Scientist: The target is a putative bacterial nucleotidyltransferase. What is its binding site like?

Colleague: It spans helices, strands and loops, mixing hydrophobic patches with charged side chains and accessible backbone. Every structure and binding effect we discuss is computed, not measured.

Scientist: The target sequence is: MRTLAEIQQILRNYQPELKSKYGIERLALFGSYARQEQTDESDIDILVELGQQPLGMRYLEFAAELETILQHKVDLVSRRAIKPQYFQAIEQDLTYV

Our starting 91-residue minibinder is: SIKQLIKGIKKLFKKIKATVRYIEANPGMSPERVIAKLRGLLKEIEKYKKGFREAAKHPEKMTVKQVFLLSQALLHFEEIAKDLEAMVAAQ

How do they meet?

Colleague: Binder helix 1 covers target Met57 and Leu60, while helix 3 runs from that patch past target Val77 to Tyr86. All mutations are in the binder, and each design is compared with the reference, the best so far.

Scientist: What about valine 64 to lysine, valine 67 to tryptophan and isoleucine 80 to leucine?

Colleague: The valines touch target Ala89 and Tyr86 respectively, and the isoleucine touches Met57 and Leu60. Predicted binding is far weaker. No reliable pose emerges, so contacts cannot explain why.

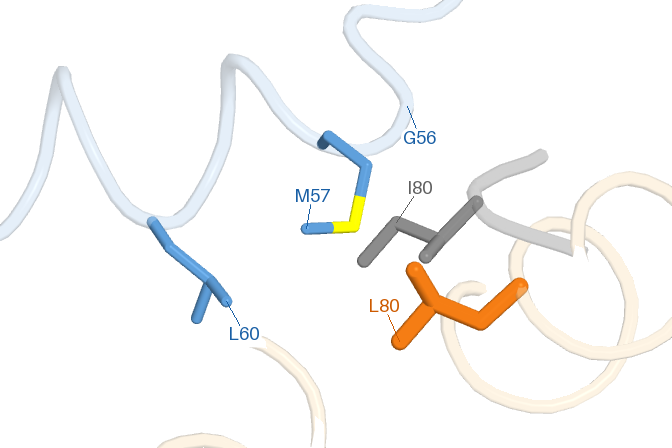
Isoleucine 80 to leucine beside target Gly56, Met57 and Leu60, with the old side chain gray, the new orange and the target's residues blue. In every panel, a dashed line is a polar contact in that particular model; the text goes by what most predictions agree on, which may be fewer bonds.

Scientist: And glutamine 72 to tryptophan, leucine 75 to tyrosine and isoleucine 80 to phenylalanine?

Colleague: On the target, the glutamine meets Tyr59 and Val77, the leucine Arg80 and Ala81, and the isoleucine Met57 and Leu60. The modelled interface deteriorates sharply. Tryptophan keeps a hydrogen bond to Tyr59 but loses Val77. Three large rings may crowd the helix.

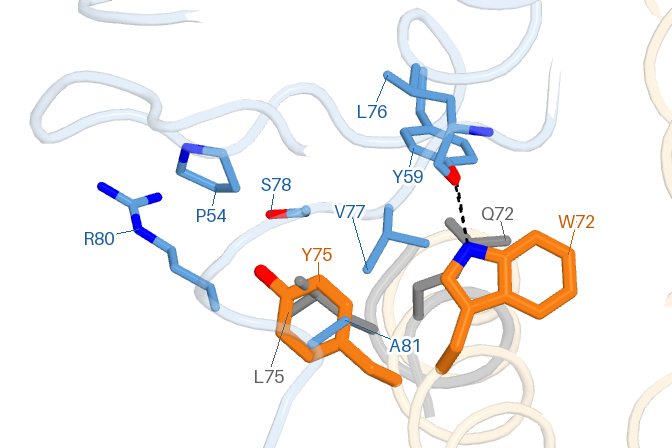
Glutamine 72 to tryptophan and leucine 75 to tyrosine, near target Tyr59, Val77 and Arg80.

Scientist: What does lysine 17 to leucine do?

Colleague: The lysine lies against target Leu60. This mutation is predicted to improve binding and enters the reference. Leucine keeps that contact, probably suiting a hydrophobic neighbor better than a charged residue does.

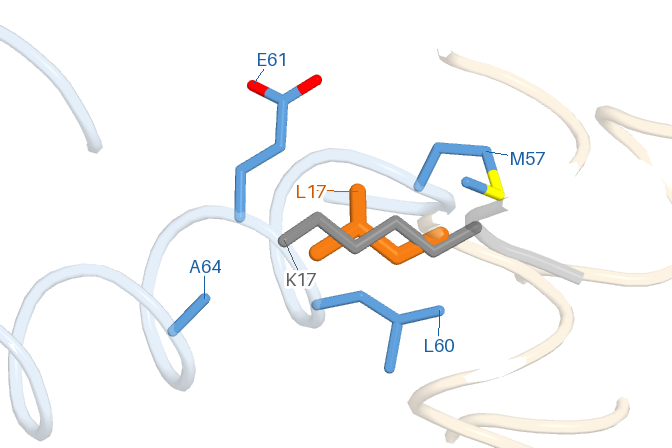
Lysine 17 to leucine, near target Leu60 and Glu61.

Scientist: How about leucine 17 to threonine, valine 64 to serine and leucine 75 to glutamate?

Colleague: The originals cover target Leu60, Ala89, and Arg80 with Ala81, respectively. Predicted binding becomes much weaker. Threonine and serine hardly reach their partners, and glutamate retains only Ala81, suggesting a combined loss of hydrophobic packing.

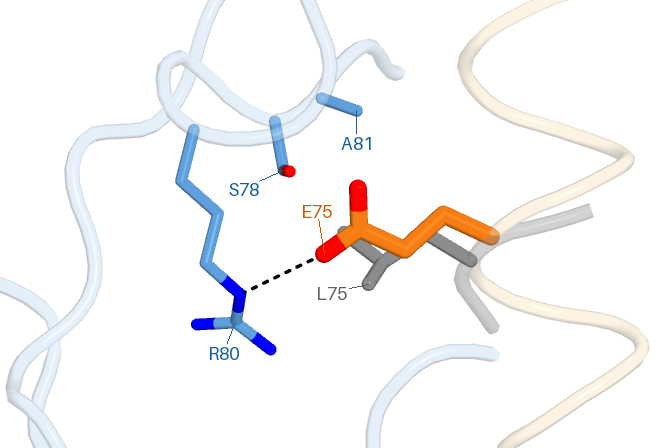
Leucine 75 to glutamate, near target Arg80 and Ala81.

Scientist: And lysine 10 to arginine, isoleucine 16 to tyrosine and valine 20 to isoleucine?

Colleague: The lysine forms salt bridges with target Asp43 and Asp75. The other two touch target Met57, with the isoleucine also reaching Leu60. The combination is predicted to impair binding severely. Crowding is conceivable, but there is no dependable pose to inspect.

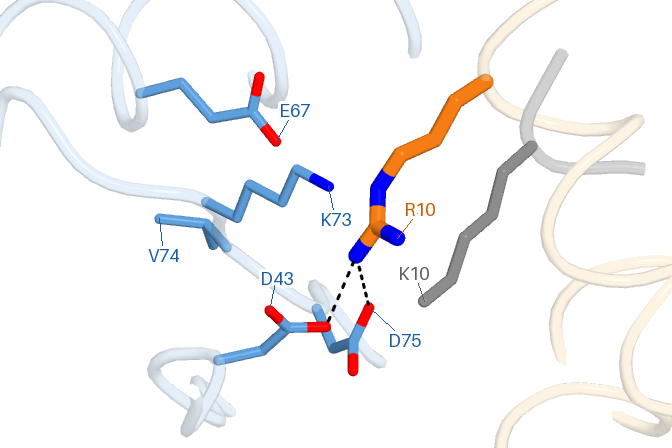
Lysine 10 to arginine, near target Asp43 and Asp75.

Scientist: What about leucine 12 to phenylalanine, histidine 76 to glutamine and glutamate 79 to glutamine?

Colleague: The leucine has no steady target partner. The histidine contacts target Tyr59 and Ser78, and the glutamate Pro54 and Arg80. Predicted binding is about the same, so the reference stays. The Arg80 salt bridge goes, but binder Gln76 hydrogen-bonds to the backbone of target Gly56, perhaps compensating.

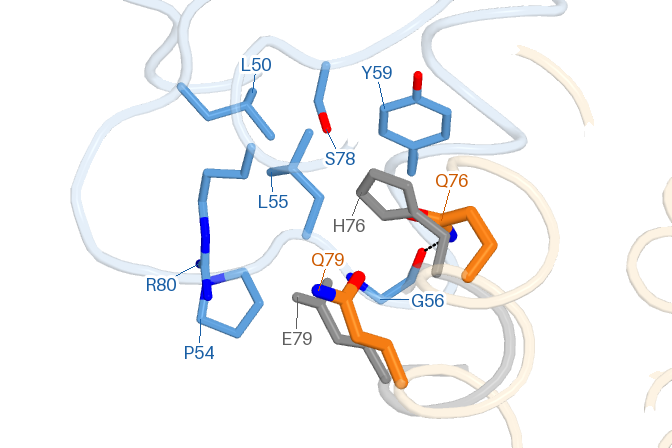
Histidine 76 and glutamate 79 to glutamine, near target Gly56, Tyr59 and Arg80.

Scientist: What happens with leucine 75 to tyrosine alone?

Colleague: The leucine rests on target Arg80 and Ala81. The modelled interface deteriorates. Tyrosine adds a hydrogen bond to Arg80, but other binder residues lose packing against target Asp45, Ser78 and Ala81. The ring may shift the helix.

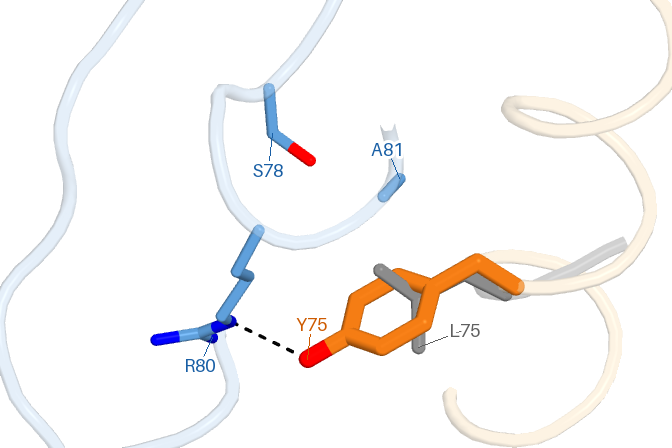
Leucine 75 to tyrosine, near target Ser78, Arg80 and Ala81.

Scientist: And glutamine 72 to asparagine?

Colleague: The glutamine hydrogen-bonds to target Tyr59 and touches Val77. Predicted binding is stronger, making this the reference. Asparagine keeps both contacts and adds hydrogen bonds to the backbone of target Leu76 and Ser78. Being one carbon shorter apparently aligns its amide with that strand.

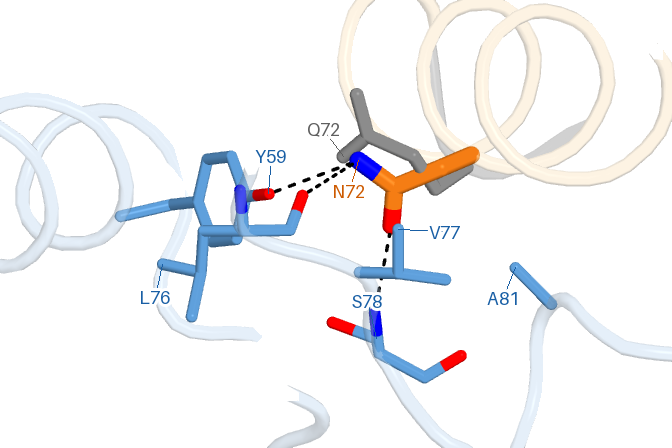
Glutamine 72 to asparagine, near target Tyr59, Leu76 and Ser78.

Scientist: How does lysine 65 to arginine fare?

Colleague: The lysine sits against target Asp45 and Asp75, forming salt bridges with both. Predicted binding holds level, and lysine stays. Arginine loses the packing but preserves both bridges, which may be enough.

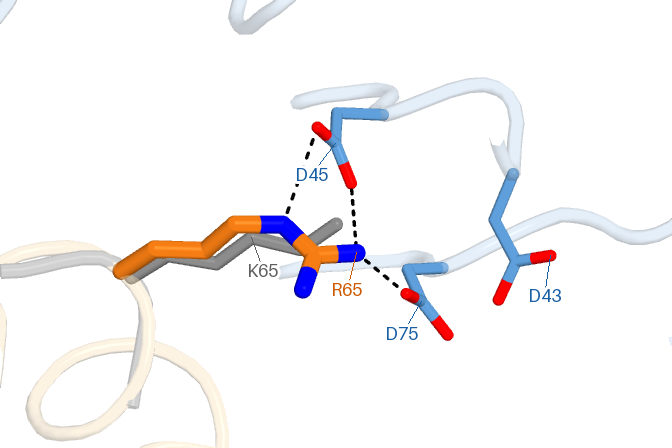
Lysine 65 to arginine, near target Asp45 and Asp75.

Scientist: What about phenylalanine 52 to isoleucine, lysine 65 to histidine and phenylalanine 68 to isoleucine?

Colleague: Binder Phe52, in helix 2, has no steady target contact. The lysine pairs with those aspartates, and binder Phe68 meets target Phe30, Val77, Ile82, Tyr86 and Ile90. The modelled interface improves, and all three mutations join the reference. Histidine hydrogen-bonds to target Asp45, while binder Ile68 keeps every partner but Phe30 and Ile52 still has none. The helix may settle more comfortably, though no single mutation can be credited.

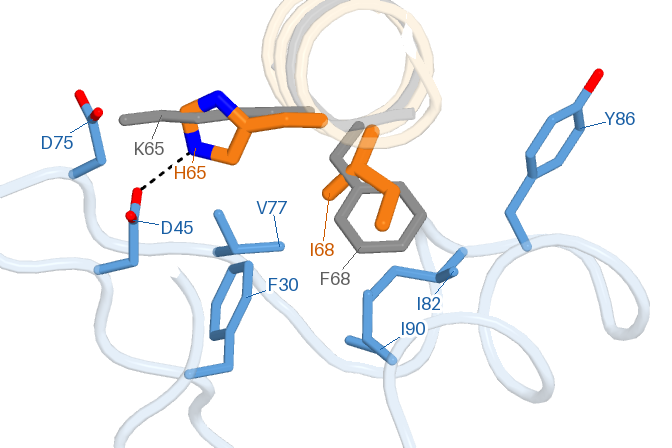
Phenylalanine 68 to isoleucine and lysine 65 to histidine, near target Asp45, Val77 and Tyr86.

Scientist: And lysine 10 to asparagine, leucine 17 to arginine and histidine 76 to aspartate?

Colleague: On the target, the lysine pairs with Asp43 and Asp75, the leucine touches Leu60 and Glu61, and the histidine meets Tyr59 and Ser78. This design is predicted to impair binding. Arginine gains a salt bridge to Glu61, but the lysine's bridges and the histidine's hydrogen bond to Ser78 vanish, possibly outweighing it together.

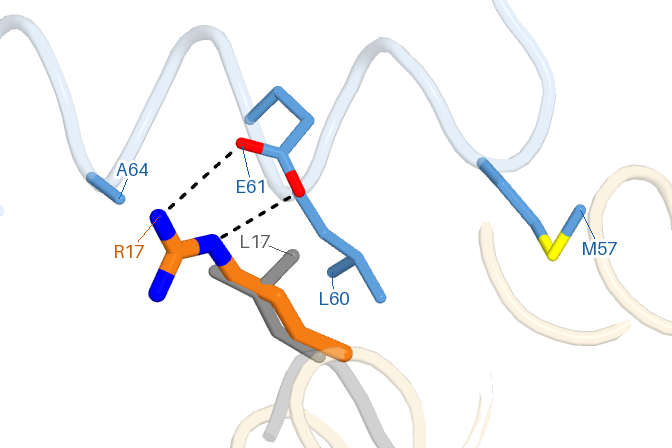
Leucine 17 to arginine, near target Leu60, Glu61 and Ala64.

Scientist: What does arginine 21 to glutamate do?

Colleague: The arginine forms a salt bridge with target Glu61. Predicted binding barely changes, and the reference stands. Glutamate makes no lasting contact, so that bridge probably contributes little.

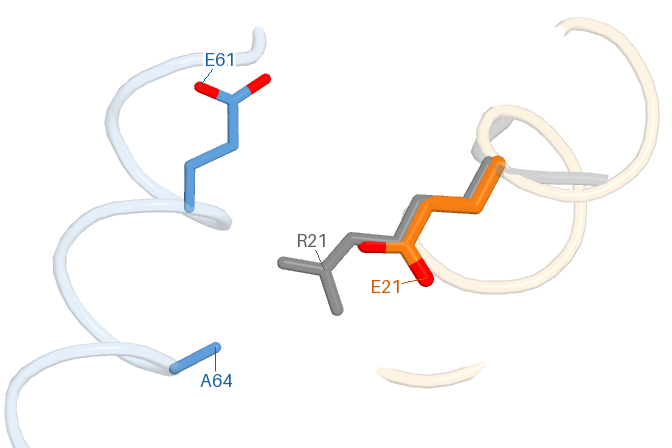
Arginine 21 to glutamate, near target Glu61 and Ala64.

Scientist: How about isoleucine 80 to leucine by itself?

Colleague: The isoleucine covers target Met57 and Leu60. The modelled interface is comparable, so isoleucine remains. Leucine keeps both partners and adds target Gly56, suggesting that either aliphatic shape fits.

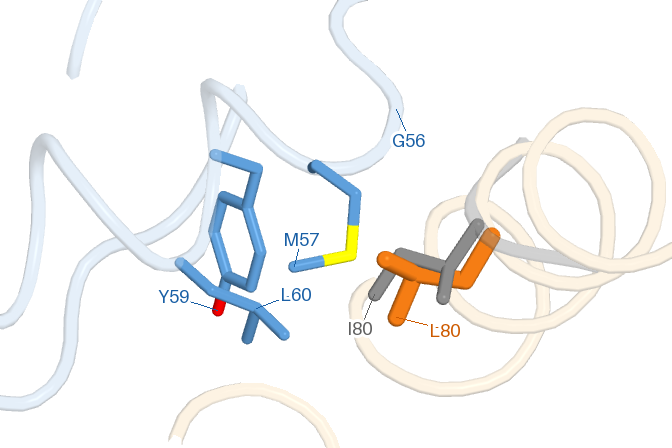
Isoleucine 80 to leucine, near target Gly56, Met57 and Leu60.

Scientist: And leucine 69 to glycine?

Colleague: The leucine touches target Asp75. Predicted binding is essentially unchanged, and the reference is kept. Glycine loses the contact, but a hydrocarbon against a charged residue presumably offers little anyway.

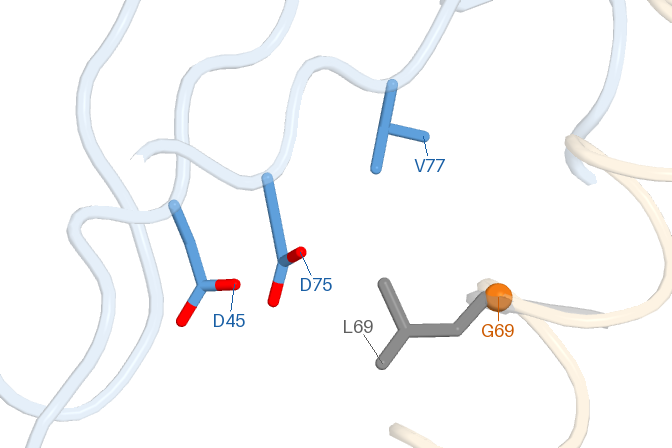
Leucine 69 to glycine, near target Asp75 and Val77.

Scientist: What about histidine 76 to glutamine alone?

Colleague: The histidine lies against target Tyr59 and hydrogen-bonds to Ser78. The modelled interface neither improves nor deteriorates, so histidine stays. Glutamine retains only the Tyr59 contact, implying that the hydrogen bond is dispensable.

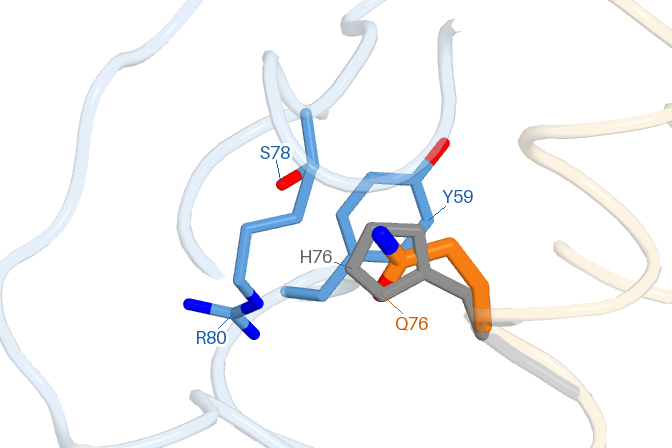
Histidine 76 to glutamine, near target Tyr59 and Ser78.

Scientist: How does phenylalanine 13 to methionine compare?

Colleague: The ring rests on target Tyr59 and Leu60. Predicted binding is similar, leaving the reference in place. Methionine reaches both, so hydrophobic coverage seems to matter more than aromaticity.

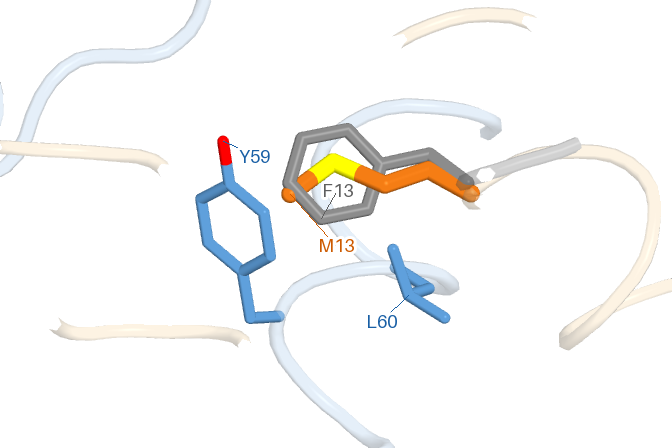
Phenylalanine 13 to methionine, near target Tyr59 and Leu60.

Scientist: And lysine 10 to asparagine on its own?

Colleague: The lysine bridges to target Asp43 and Asp75. The mutation is predicted to leave binding much as it is, and is not adopted. Asparagine only grazes Asp75, so losing these bridges is unlikely to explain by itself the earlier triple containing this mutation.

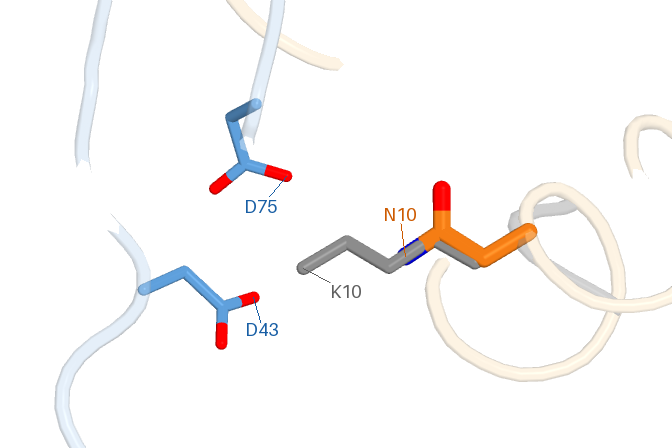
Lysine 10 to asparagine, near target Asp43 and Asp75.

Scientist: Which design is best overall?

Colleague: The one combining lysine 17 to leucine, phenylalanine 52 to isoleucine, lysine 65 to histidine, phenylalanine 68 to isoleucine and glutamine 72 to asparagine. Its predicted binding is far stronger than the starting design's, and its interface is modelled with confidence.

Its sequence is: SIKQLIKGIKKLFKKILATVRYIEANPGMSPERVIAKLRGLLKEIEKYKKGIREAAKHPEKMTVHQVILLSNALLHFEEIAKDLEAMVAAQ

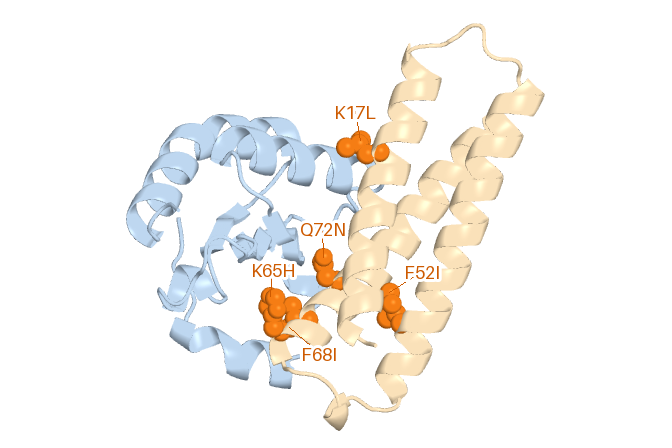
The whole final complex, with the target pale blue, the binder pale orange and side chains differing from the start as orange spheres.

Scientist: So what does this target want from a binder?

Colleague: The predictions favor two hydrophobic patches with a short polar side chain between them. Binder Phe13, Ile16, Leu17, Val20 and Ile80 cover the patch around target Met57 and Leu60, while binder Val64, Val67 and Ile68 cover the one around target Tyr86. In between, binder Asn72 hydrogen-bonds to the target's strand backbone. Binder Leu17 and Asn72 each have individual support, whereas Ile52, His65 and Ile68 are supported only as a set.

The models tolerate methionine at binder position 13, glutamine at 76 and leucine at 80, as well as separately losing the contacts at 10, 21 or 69. They favor leucine over tyrosine at 75, and disfavor placing large rings together at 72, 75 and 80 or making several hydrophobic contacts polar at once. Fit appears to count for more than simply adding a hydrogen bond or salt bridge.